User: A phenylalanine on a helix marks the site where a nanobody is modelled against a sterol carrier protein from Bacillaceae.

The target is: MSIHEKLTRLVEAMNSNPTHLSSLNAFYGFEIKDQEENYSVKFEQNRVELLEELIENTDCTLRLKGKHLEELIDGTLNATSAFMMGKIKVDGDLTLALKLQNILKEYRQ

The starting nanobody is: QVQLQESGGGLVQPGGSLRLSCAASGSVDGIILVGWYRQPPGKQREWVATILSNGITNYADSVKGRFAISRDNAKNTVYLQMNDLKPEDTAVYYCNAYTRRGDSWGQGTQVTVSS

The two are predicted to dock like this:
Amino acid sequence: MSIHEKLTRLVEAMNSNPTHLSSLNAFYGFEIKDQEENYSVKFEQNRVELLEELIENTDCTLRLKGKHLEELIDGTLNATSAFMMGKIKVDGDLTLALKLQNILKEYRQ
Amino acid sequence: QVQLQESGGGLVQPGGSLRLSCAASGSVDGIILVGWYRQPPGKQREWVATILSNGITNYADSVKGRFAISRDNAKNTVYLQMNDLKPEDTAVYYCNAYTRRGDSWGQGTQVTVSS
């Protein structure tokens, strides 16, 4: 399953059941370094939007390899450890990266 | 639970300095990181700086080189040293402590930079 397909299904699951979004309002960027792919995921008003680009006004941008994003989504990579080890570079608000990890646990598959 | 109390805000001229304090009490051993945020008049709250429990720091581009976040573990207090203050830095400043169970906010302290 491609990164795009994984993100699409995740966003659909979140919109189908927004109970676990915890009123998050934040714009995330994802730069997939080894696949020349960029995404933005916007959390706003209990809805989630996926864009196939890096928007300019992200609150938190994660720069990582595709396999590390898959591991973060699947729950096999700890975001704090990955940041400290340099597997994930975070531009912006680190608290939002940790909040994202917690939200992903609620939508894990 | 964690309780946070900000202090050190005030009125200062452009180019001046202030040091904000965020004193933490309660279940402080569970704090993973502390962040400073600010809400300018009529605008949304924005992130300023973060310090992790291991001492690693990060800053918003607008404050890099002018602001420094630090921690005194003996006092359970995080500081924001703000130098070379500009009118654009005028805001209510909030500290936030993030734990595994969620985050806690302080009440805020007003910083006004005006000639």
């Amino acid at each position: 399953m491609s990164i795009h397909e994984k993100l699409t299904r995740l966003v659909e699951a979140m919109n189908s059941n927004p109970t676990h979004l915890s009123s998050l309002n934040a714009f995330y960027g994802f730069e997939i370094k080894d696949q020349e792919e960029n995404y933005s995921v916007k959390f706003e008003q209990n809805r989630v939007e996926l864009l196939e680009e890096l928007i300019e006004n992200t609150d938190c941008t994660l720069r990582l390899k595709g396999k590390h994003l898959e591991e973060l989504i699947d729950g096999t990579l700890n975001a704090t450890s990955a940041f400290m080890m340099g597997k994930i570079k975070v531009d912006g608000d680190l608290t939002l990266a940790l909040k994202l990890q917690n939200i992903l646990k609620e939508y894990r598959q | 639970q964690v309780q946070l109390q900000e202090s050190g805000g005030g009125l200062v001229q452009p180019g001046g300095s202030l040091r904000l304090s965020c004193a933490a009490s309660g279940s402080v051993d569970g704090i993973i990181l502390v962040g400073w945020y600010r809400q300018p008049p009529g605008k949304q709250r924005e992130w300023v700086a973060t310090i992790l429990s291991n001492g690693i720091t990060n800053y918003a581009d607008s404050v890099k080189g002018r602001f420094a976040i630090s921690r005194d573990n003996a006092k359970n207090t995080v500081y924001l040293q703000m130098n070379d203050l500009k009118p654009e830095d005028t805001a209510v400043y909030y500290c936030n402590a993030y734990t595994r169970r969620g985050d806690s906010w302080g009440q805020g302290t007003q910083v006004t930079v005006s000639s």

How do they meet?

Expert: The structures and every effect on binding here are computed, not measured. Numbering is sequential along each chain, with no antibody scheme.

In the binder's CDR2, Leu52 and Ile56 rest against that phenylalanine, target Phe83, while Asn54 meets target Met84. Binder Asn58 and framework residues Tyr37 and Trp47 hold the target's Gly92–Asp93 loop. Binder Leu33 in CDR1, with Tyr98 and Asp103 in CDR3, faces the target helix carrying Leu94 to Asn102. This design is the first reference, and any candidate that improves on the reference replaces it.

User: Is I56Y with D103A a gain or a loss for binding?

Expert: A predicted loss. The binder sits differently, Tyr56 lacks the isoleucine's contact with target Phe83, and Ala103 cannot keep the salt bridge to target Lys99. Either mutation could be responsible.

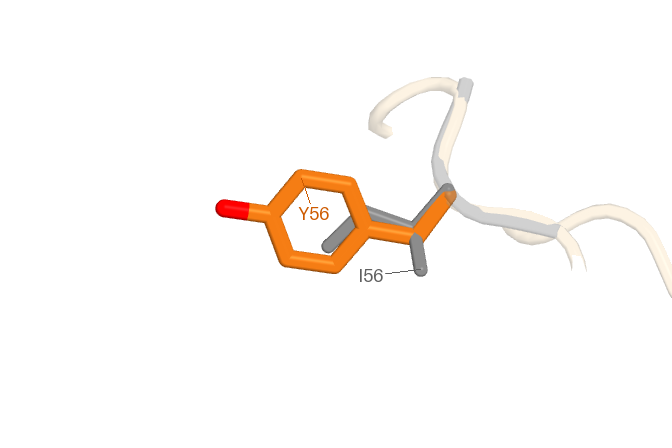
I56Y, with the old binder laid onto the new pose, shows the old side chain in gray and the new in orange; target residues, blue in close-ups, are too distant to appear. In every panel, a dashed line is a polar contact in that particular model; a bond that most other predictions lack is treated as absent in the text.

User: Would I56M with R100D bind less well than the reference?

Expert: No, it is predicted to bind better, and becomes the reference. Flexible Met56 keeps the nonpolar contact with target Phe83, while binder position 100 in CDR3 has no lasting contact before or after. The contacts do not explain the gain.

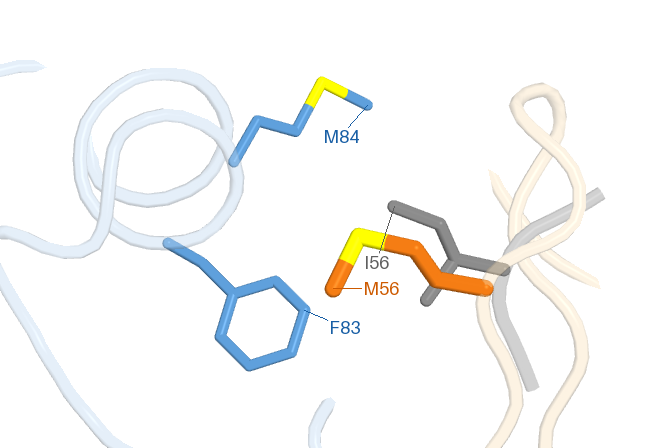
I56M is shown beside target Phe83 and Met84.

User: Y98V would impair recognition of the target. True?

Expert: True, as modelled. Binder Tyr98 lies along target Thr95, Leu98 and Lys99 and hydrogen-bonds to Asn102. Valine only grazes Thr95 and Leu98, and is probably too short to span this helix face. New CDR2 contacts with target Met84 do not compensate.

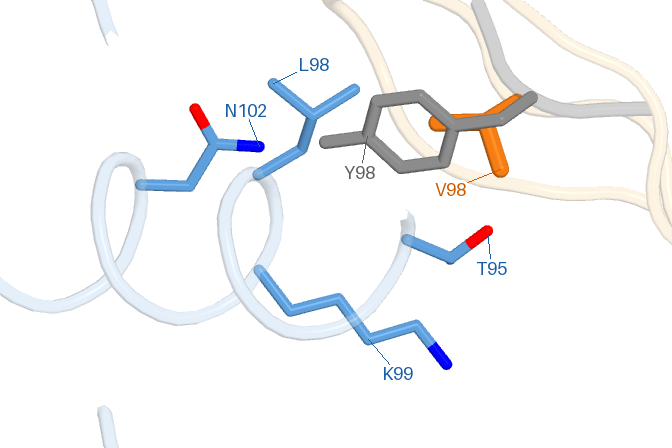
Y98V is shown with target Thr95, Leu98, Lys99 and Asn102.

User: Does N58D with D103M compromise binding?

Expert: Yes, severely in the prediction, which cannot place the binder reliably. In the reference, Asn58 hydrogen-bonds to the backbone of target Gly92 and Asp103 pairs with target Lys99. Aspartate lacks asparagine's donor group and methionine has no charge, so both links are plausibly at risk.

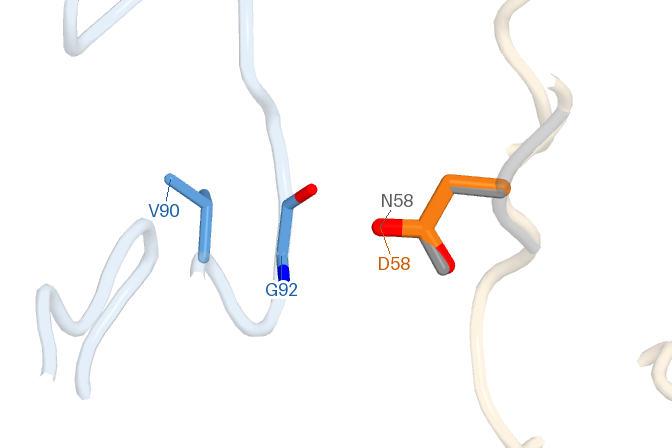
N58D is laid onto the earlier pose, near target Val90 and Gly92.

User: Is N54Y with N58L a favourable change?

Expert: No, it is computed to be very unfavourable. Binder residue 54 leaves target Met84 and only brushes Thr80. Leu58 trades the backbone hydrogen bond for contact with target Leu94, the binder shifts, and its Leu52 loses target Phe83 and Leu94. That bond may help position CDR2.

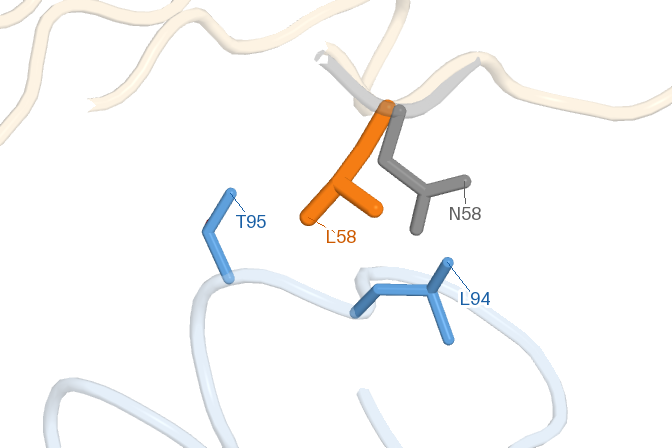
N58L is shown near target Leu94 and Thr95, with the old binder laid onto the new pose.

User: True or false: L33Y with D103E strengthens binding.

Expert: False; predicted binding gets much weaker, and no dependable arrangement emerges. Binder Leu33 normally nestles against target Leu94 and Leu98, where tyrosine may be too bulky. Glutamate keeps the charge that pairs with target Lys99, making it the less likely cause, though this candidate cannot separate them.

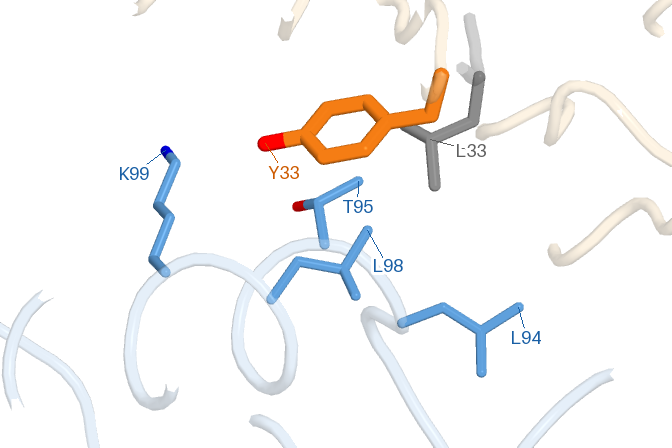
L33Y is shown with target Leu94, Thr95, Leu98 and Lys99.

User: Is L52V with D103S a gain or a loss?

Expert: A loss, by the prediction. Binder Leu52 reaches target Phe83 and Leu94, but the shorter valine reaches only Phe83. Ser103 also gives up the salt bridge to target Lys99, so both packing and charge pairing may contribute.

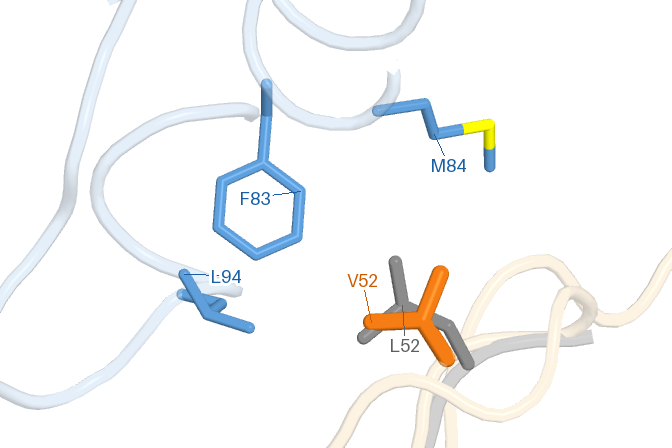
L52V is shown with target Phe83, Met84 and Leu94.

User: Would L33Y with N58L bind less well than the reference?

Expert: Yes, far less well in the model. Tyr33 lies over target Thr95, Leu98 and Lys99, no longer on Leu94, which binder Leu58 now touches in place of bonding to target Gly92. The binder slides, and its Leu52 again leaves target Phe83 and Leu94. New contacts seem a poor exchange for the original seating.

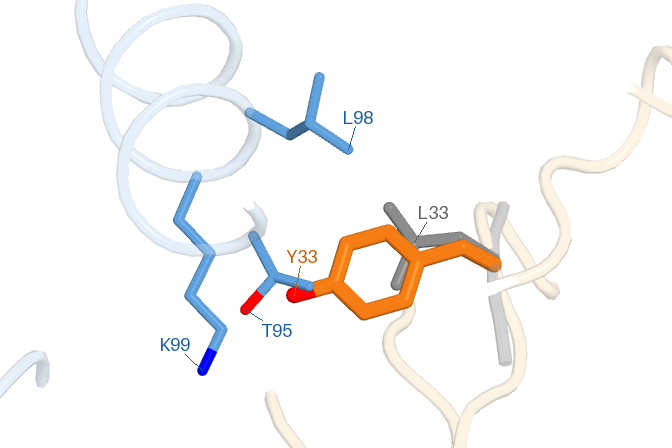
L33Y is shown near target Thr95, Leu98 and Lys99, with the old binder laid onto the new pose.

User: N54W with Y98L would impair recognition. True?

Expert: True, recognition is predicted to suffer. Leucine at binder position 98 still covers target Thr95, Leu98 and Lys99 but cannot hydrogen-bond to Asn102. Trp54 adds target Thr80 to its Met84 contact, yet binder Leu52 and Met56 both come off target Phe83. Either loss could matter.

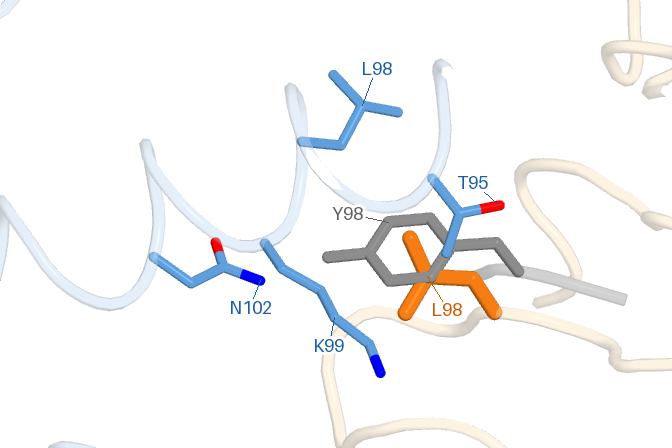
Y98L is shown with target Thr95, Leu98, Lys99 and Asn102.

User: Does G30S compromise binding?

Expert: No, its computed binding about matches the reference. Neither glycine nor serine at this CDR1 position engages the target consistently, and the mutation is not kept.

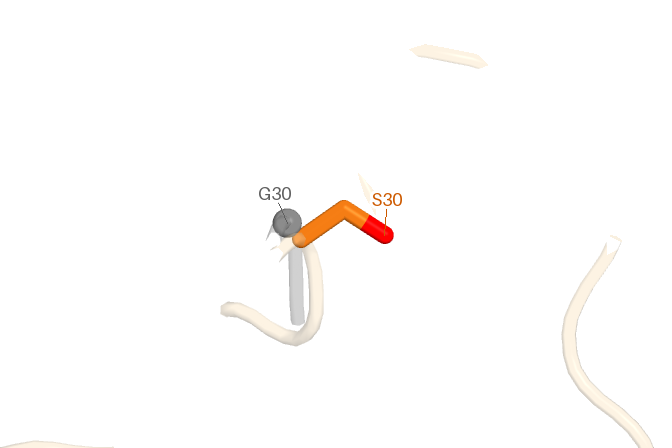
G30S is shown with no target residue close enough to draw.

User: Is L52S with Y98L favourable?

Expert: No, it is predicted to be strongly unfavourable. Small, polar Ser52 merely skims target Phe83 and Met84, where leucine sat against Phe83 and Leu94. Binder residue 98 again loses its bond to target Asn102. The drop exceeds that of the other Y98L candidate, suggesting that binder position 52 needs nonpolar bulk.

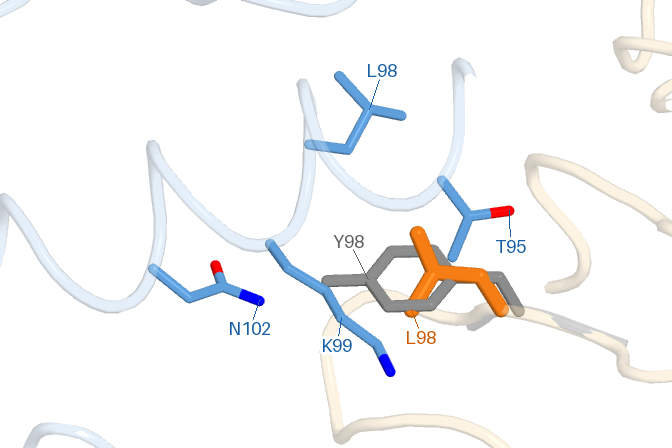
Y98L is shown against target Thr95, Leu98, Lys99 and Asn102.

User: True or false: S53P with D103E strengthens binding.

Expert: True, modelled binding improves, and both mutations join the reference. Glu103 keeps the salt bridge to target Lys99. Pro53 loses serine's faint touch on target Met84, but binder Leu52 and Met56 now settle against that methionine. Proline may stiffen CDR2 in a useful shape, or glutamate's reach may help; neither is isolated.

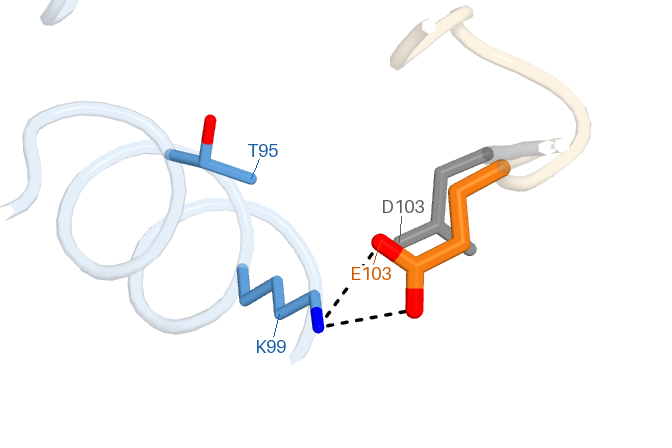
D103E is shown with target Thr95 and Lys99.

User: Is M56W a gain or a loss?

Expert: An expected loss. Binder Met56 covers target Phe83 and Met84, whereas tryptophan meets Phe83 and Leu94, and binder Leu52 loses Met84 too. A pliable chain seems to suit this patch better than a large ring, which also fits the I56Y candidate.

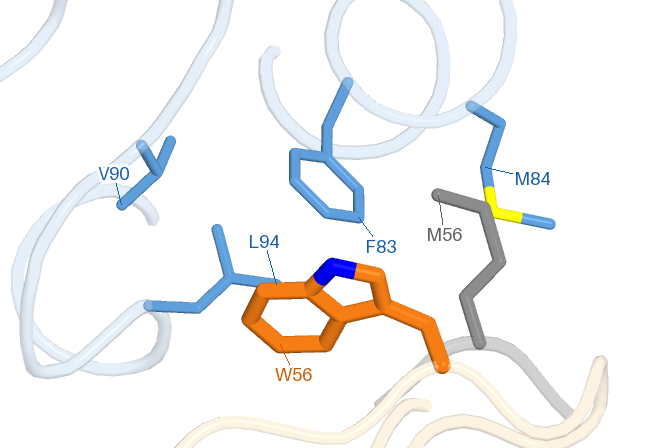
M56W is shown with target Phe83, Met84, Val90 and Leu94.

User: Would N58H bind less well than the reference?

Expert: No, it is predicted to bind better, and is carried forward. In the reference, binder Asn58 hydrogen-bonds to the backbone of target Val90 and Gly92. Histidine preserves those bonds and sets its ring against target Phe83, while binder Pro53 gains target Thr80. Combining polar bonding with ring packing is the likely benefit.

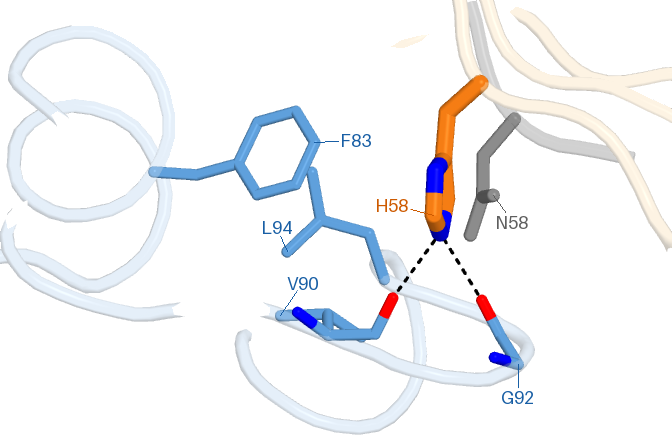
N58H is shown with target Phe83, Val90, Gly92 and Leu94.

User: L33P would impair recognition. True?

Expert: True, and the predicted damage is large. Binder Leu33 fits against target Leu94, Thr95 and Leu98, while proline hardly reaches Leu98. It probably leaves a nonpolar gap and may also distort the binder's backbone.

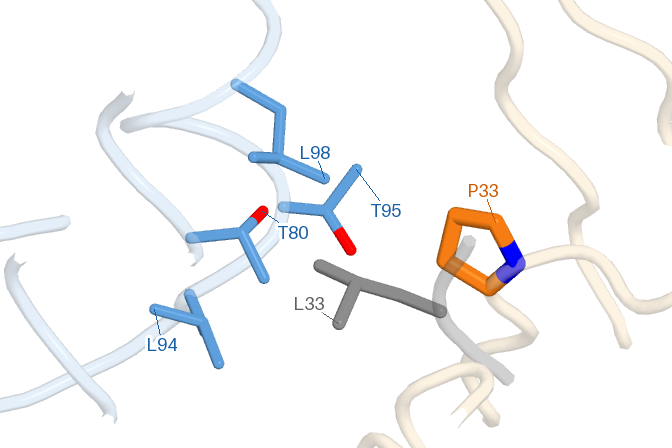
L33P is shown with target Thr80, Leu94, Thr95 and Leu98.

User: Does H58K with Y98W compromise binding?

Expert: Yes, in the prediction it does. Lys58 touches target Phe83 and Leu94 and bonds to Val90, but loses Gly92. Trp98 covers the same helix face as tyrosine without bonding to target Asn102. Both retain packing and shed a hydrogen bond, which may explain the decline.

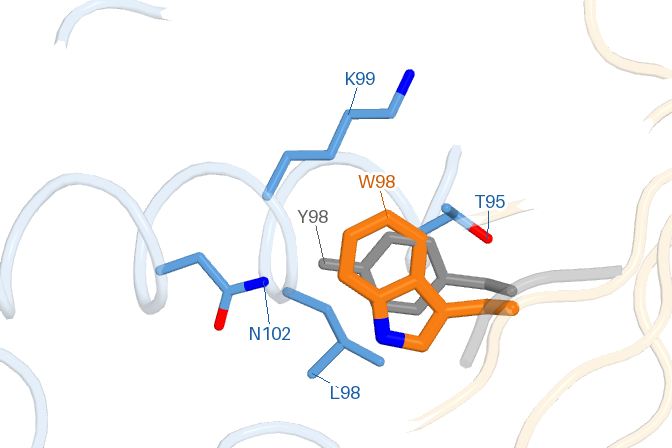
Y98W is shown with target Thr95, Leu98, Lys99 and Asn102.

User: Is D29S favourable?

Expert: It is computed to be neutral, so the reference stands. This CDR1 position makes no persistent target contact as either aspartate or serine, and its charge appears to matter little.

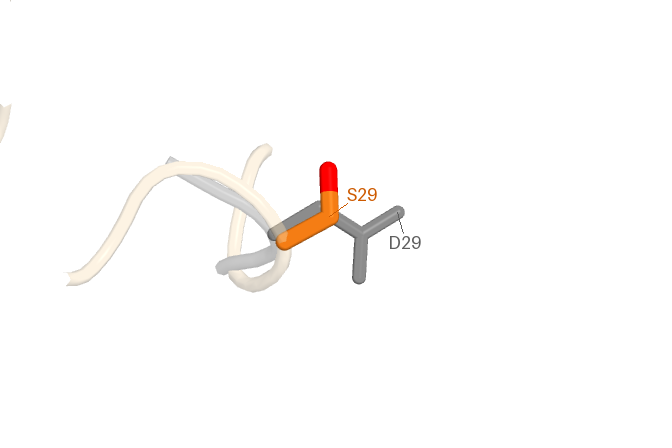
D29S is shown with no target residue near enough to appear.

User: True or false: T50L with E103M strengthens binding.

Expert: False; expected binding gets much weaker. Binder Thr50 in CDR2 only brushes target Asp93. Leucine there reaches target Leu94 as binder Leu33 loses it, suggesting competition for space. Met103 lies against target Thr95 and Lys99 but cannot form glutamate's salt bridge.

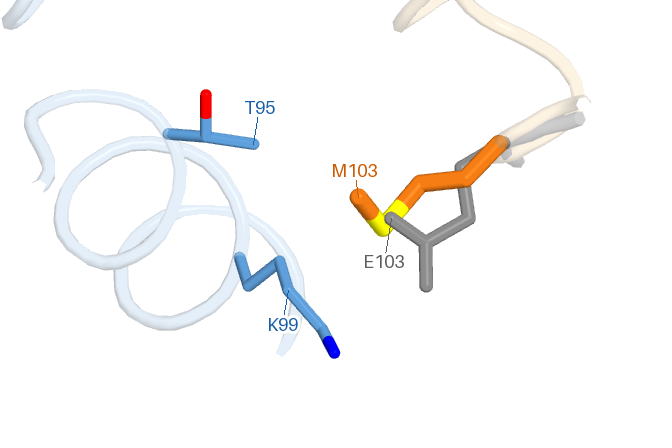
E103M is shown with target Thr95 and Lys99.

User: Is H58R a gain or a loss?

Expert: A modelled loss. Arginine keeps histidine's contact with target Phe83 and its backbone bonds to Val90 and Gly92, and adds Leu94. However, binder Leu52 and Met56 lose target Met84, and Pro53 loses target Thr80. The longer side chain may nudge the rest of CDR2 away from that helix.

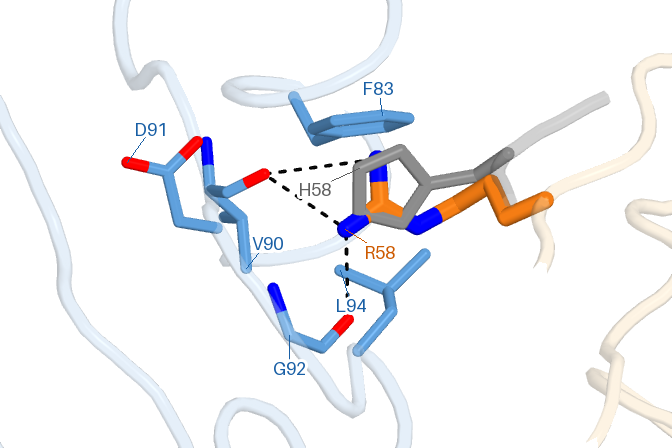
H58R is shown with target Phe83, Val90, Asp91, Gly92 and Leu94.

User: Which design comes out best overall?

Expert: The one carrying S53P, I56M, N58H, R100D and D103E. It is predicted to bind far better than the start, with a confidently modelled interface.

Its sequence is: QVQLQESGGGLVQPGGSLRLSCAASGSVDGIILVGWYRQPPGKQREWVATILPNGMTHYADSVKGRFAISRDNAKNTVYLQMNDLKPEDTAVYYCNAYTDRGESWGQGTQVTVSS

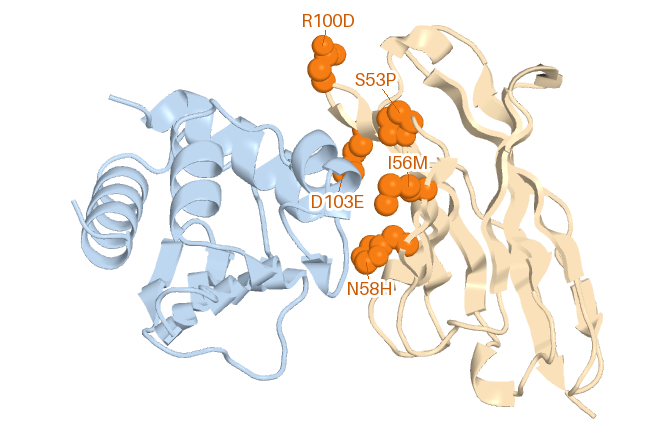
The whole final complex shows the target in pale blue and the binder in pale orange, with side chains that differ from the start as orange spheres.

User: What does this target want from a binder?

Expert: The predictions favour medium-sized nonpolar side chains over its two helices: binder Leu33 against target Leu94, Thr95 and Leu98, and binder Leu52 and Met56 around target Phe83 and Met84.

They also favour well-placed polar groups around that core. Binder His58 bonds to the backbone of target Val90 and Gly92 while touching Phe83, and is the only gain traced to a single mutation. Binder Tyr98 spans the helix to reach target Asn102, and an acid at binder position 103 pairs with target Lys99, although that position only ever changes alongside another. Framework Tyr37 and Trp47 hold the target's Asp93 loop but are never varied. Binder Pro53 and Asp100 arrive in improving pairs, so their own value is uncertain.

The predictions argue against shrinking binder residues 33, 52 or 98, putting large rings at 33 or 56, neutralising 103, and placing leucine, aspartate or a long basic chain at 58. An added contact tends not to pay when it costs an existing hydrogen bond or draws CDR2 away from target Phe83 and Met84.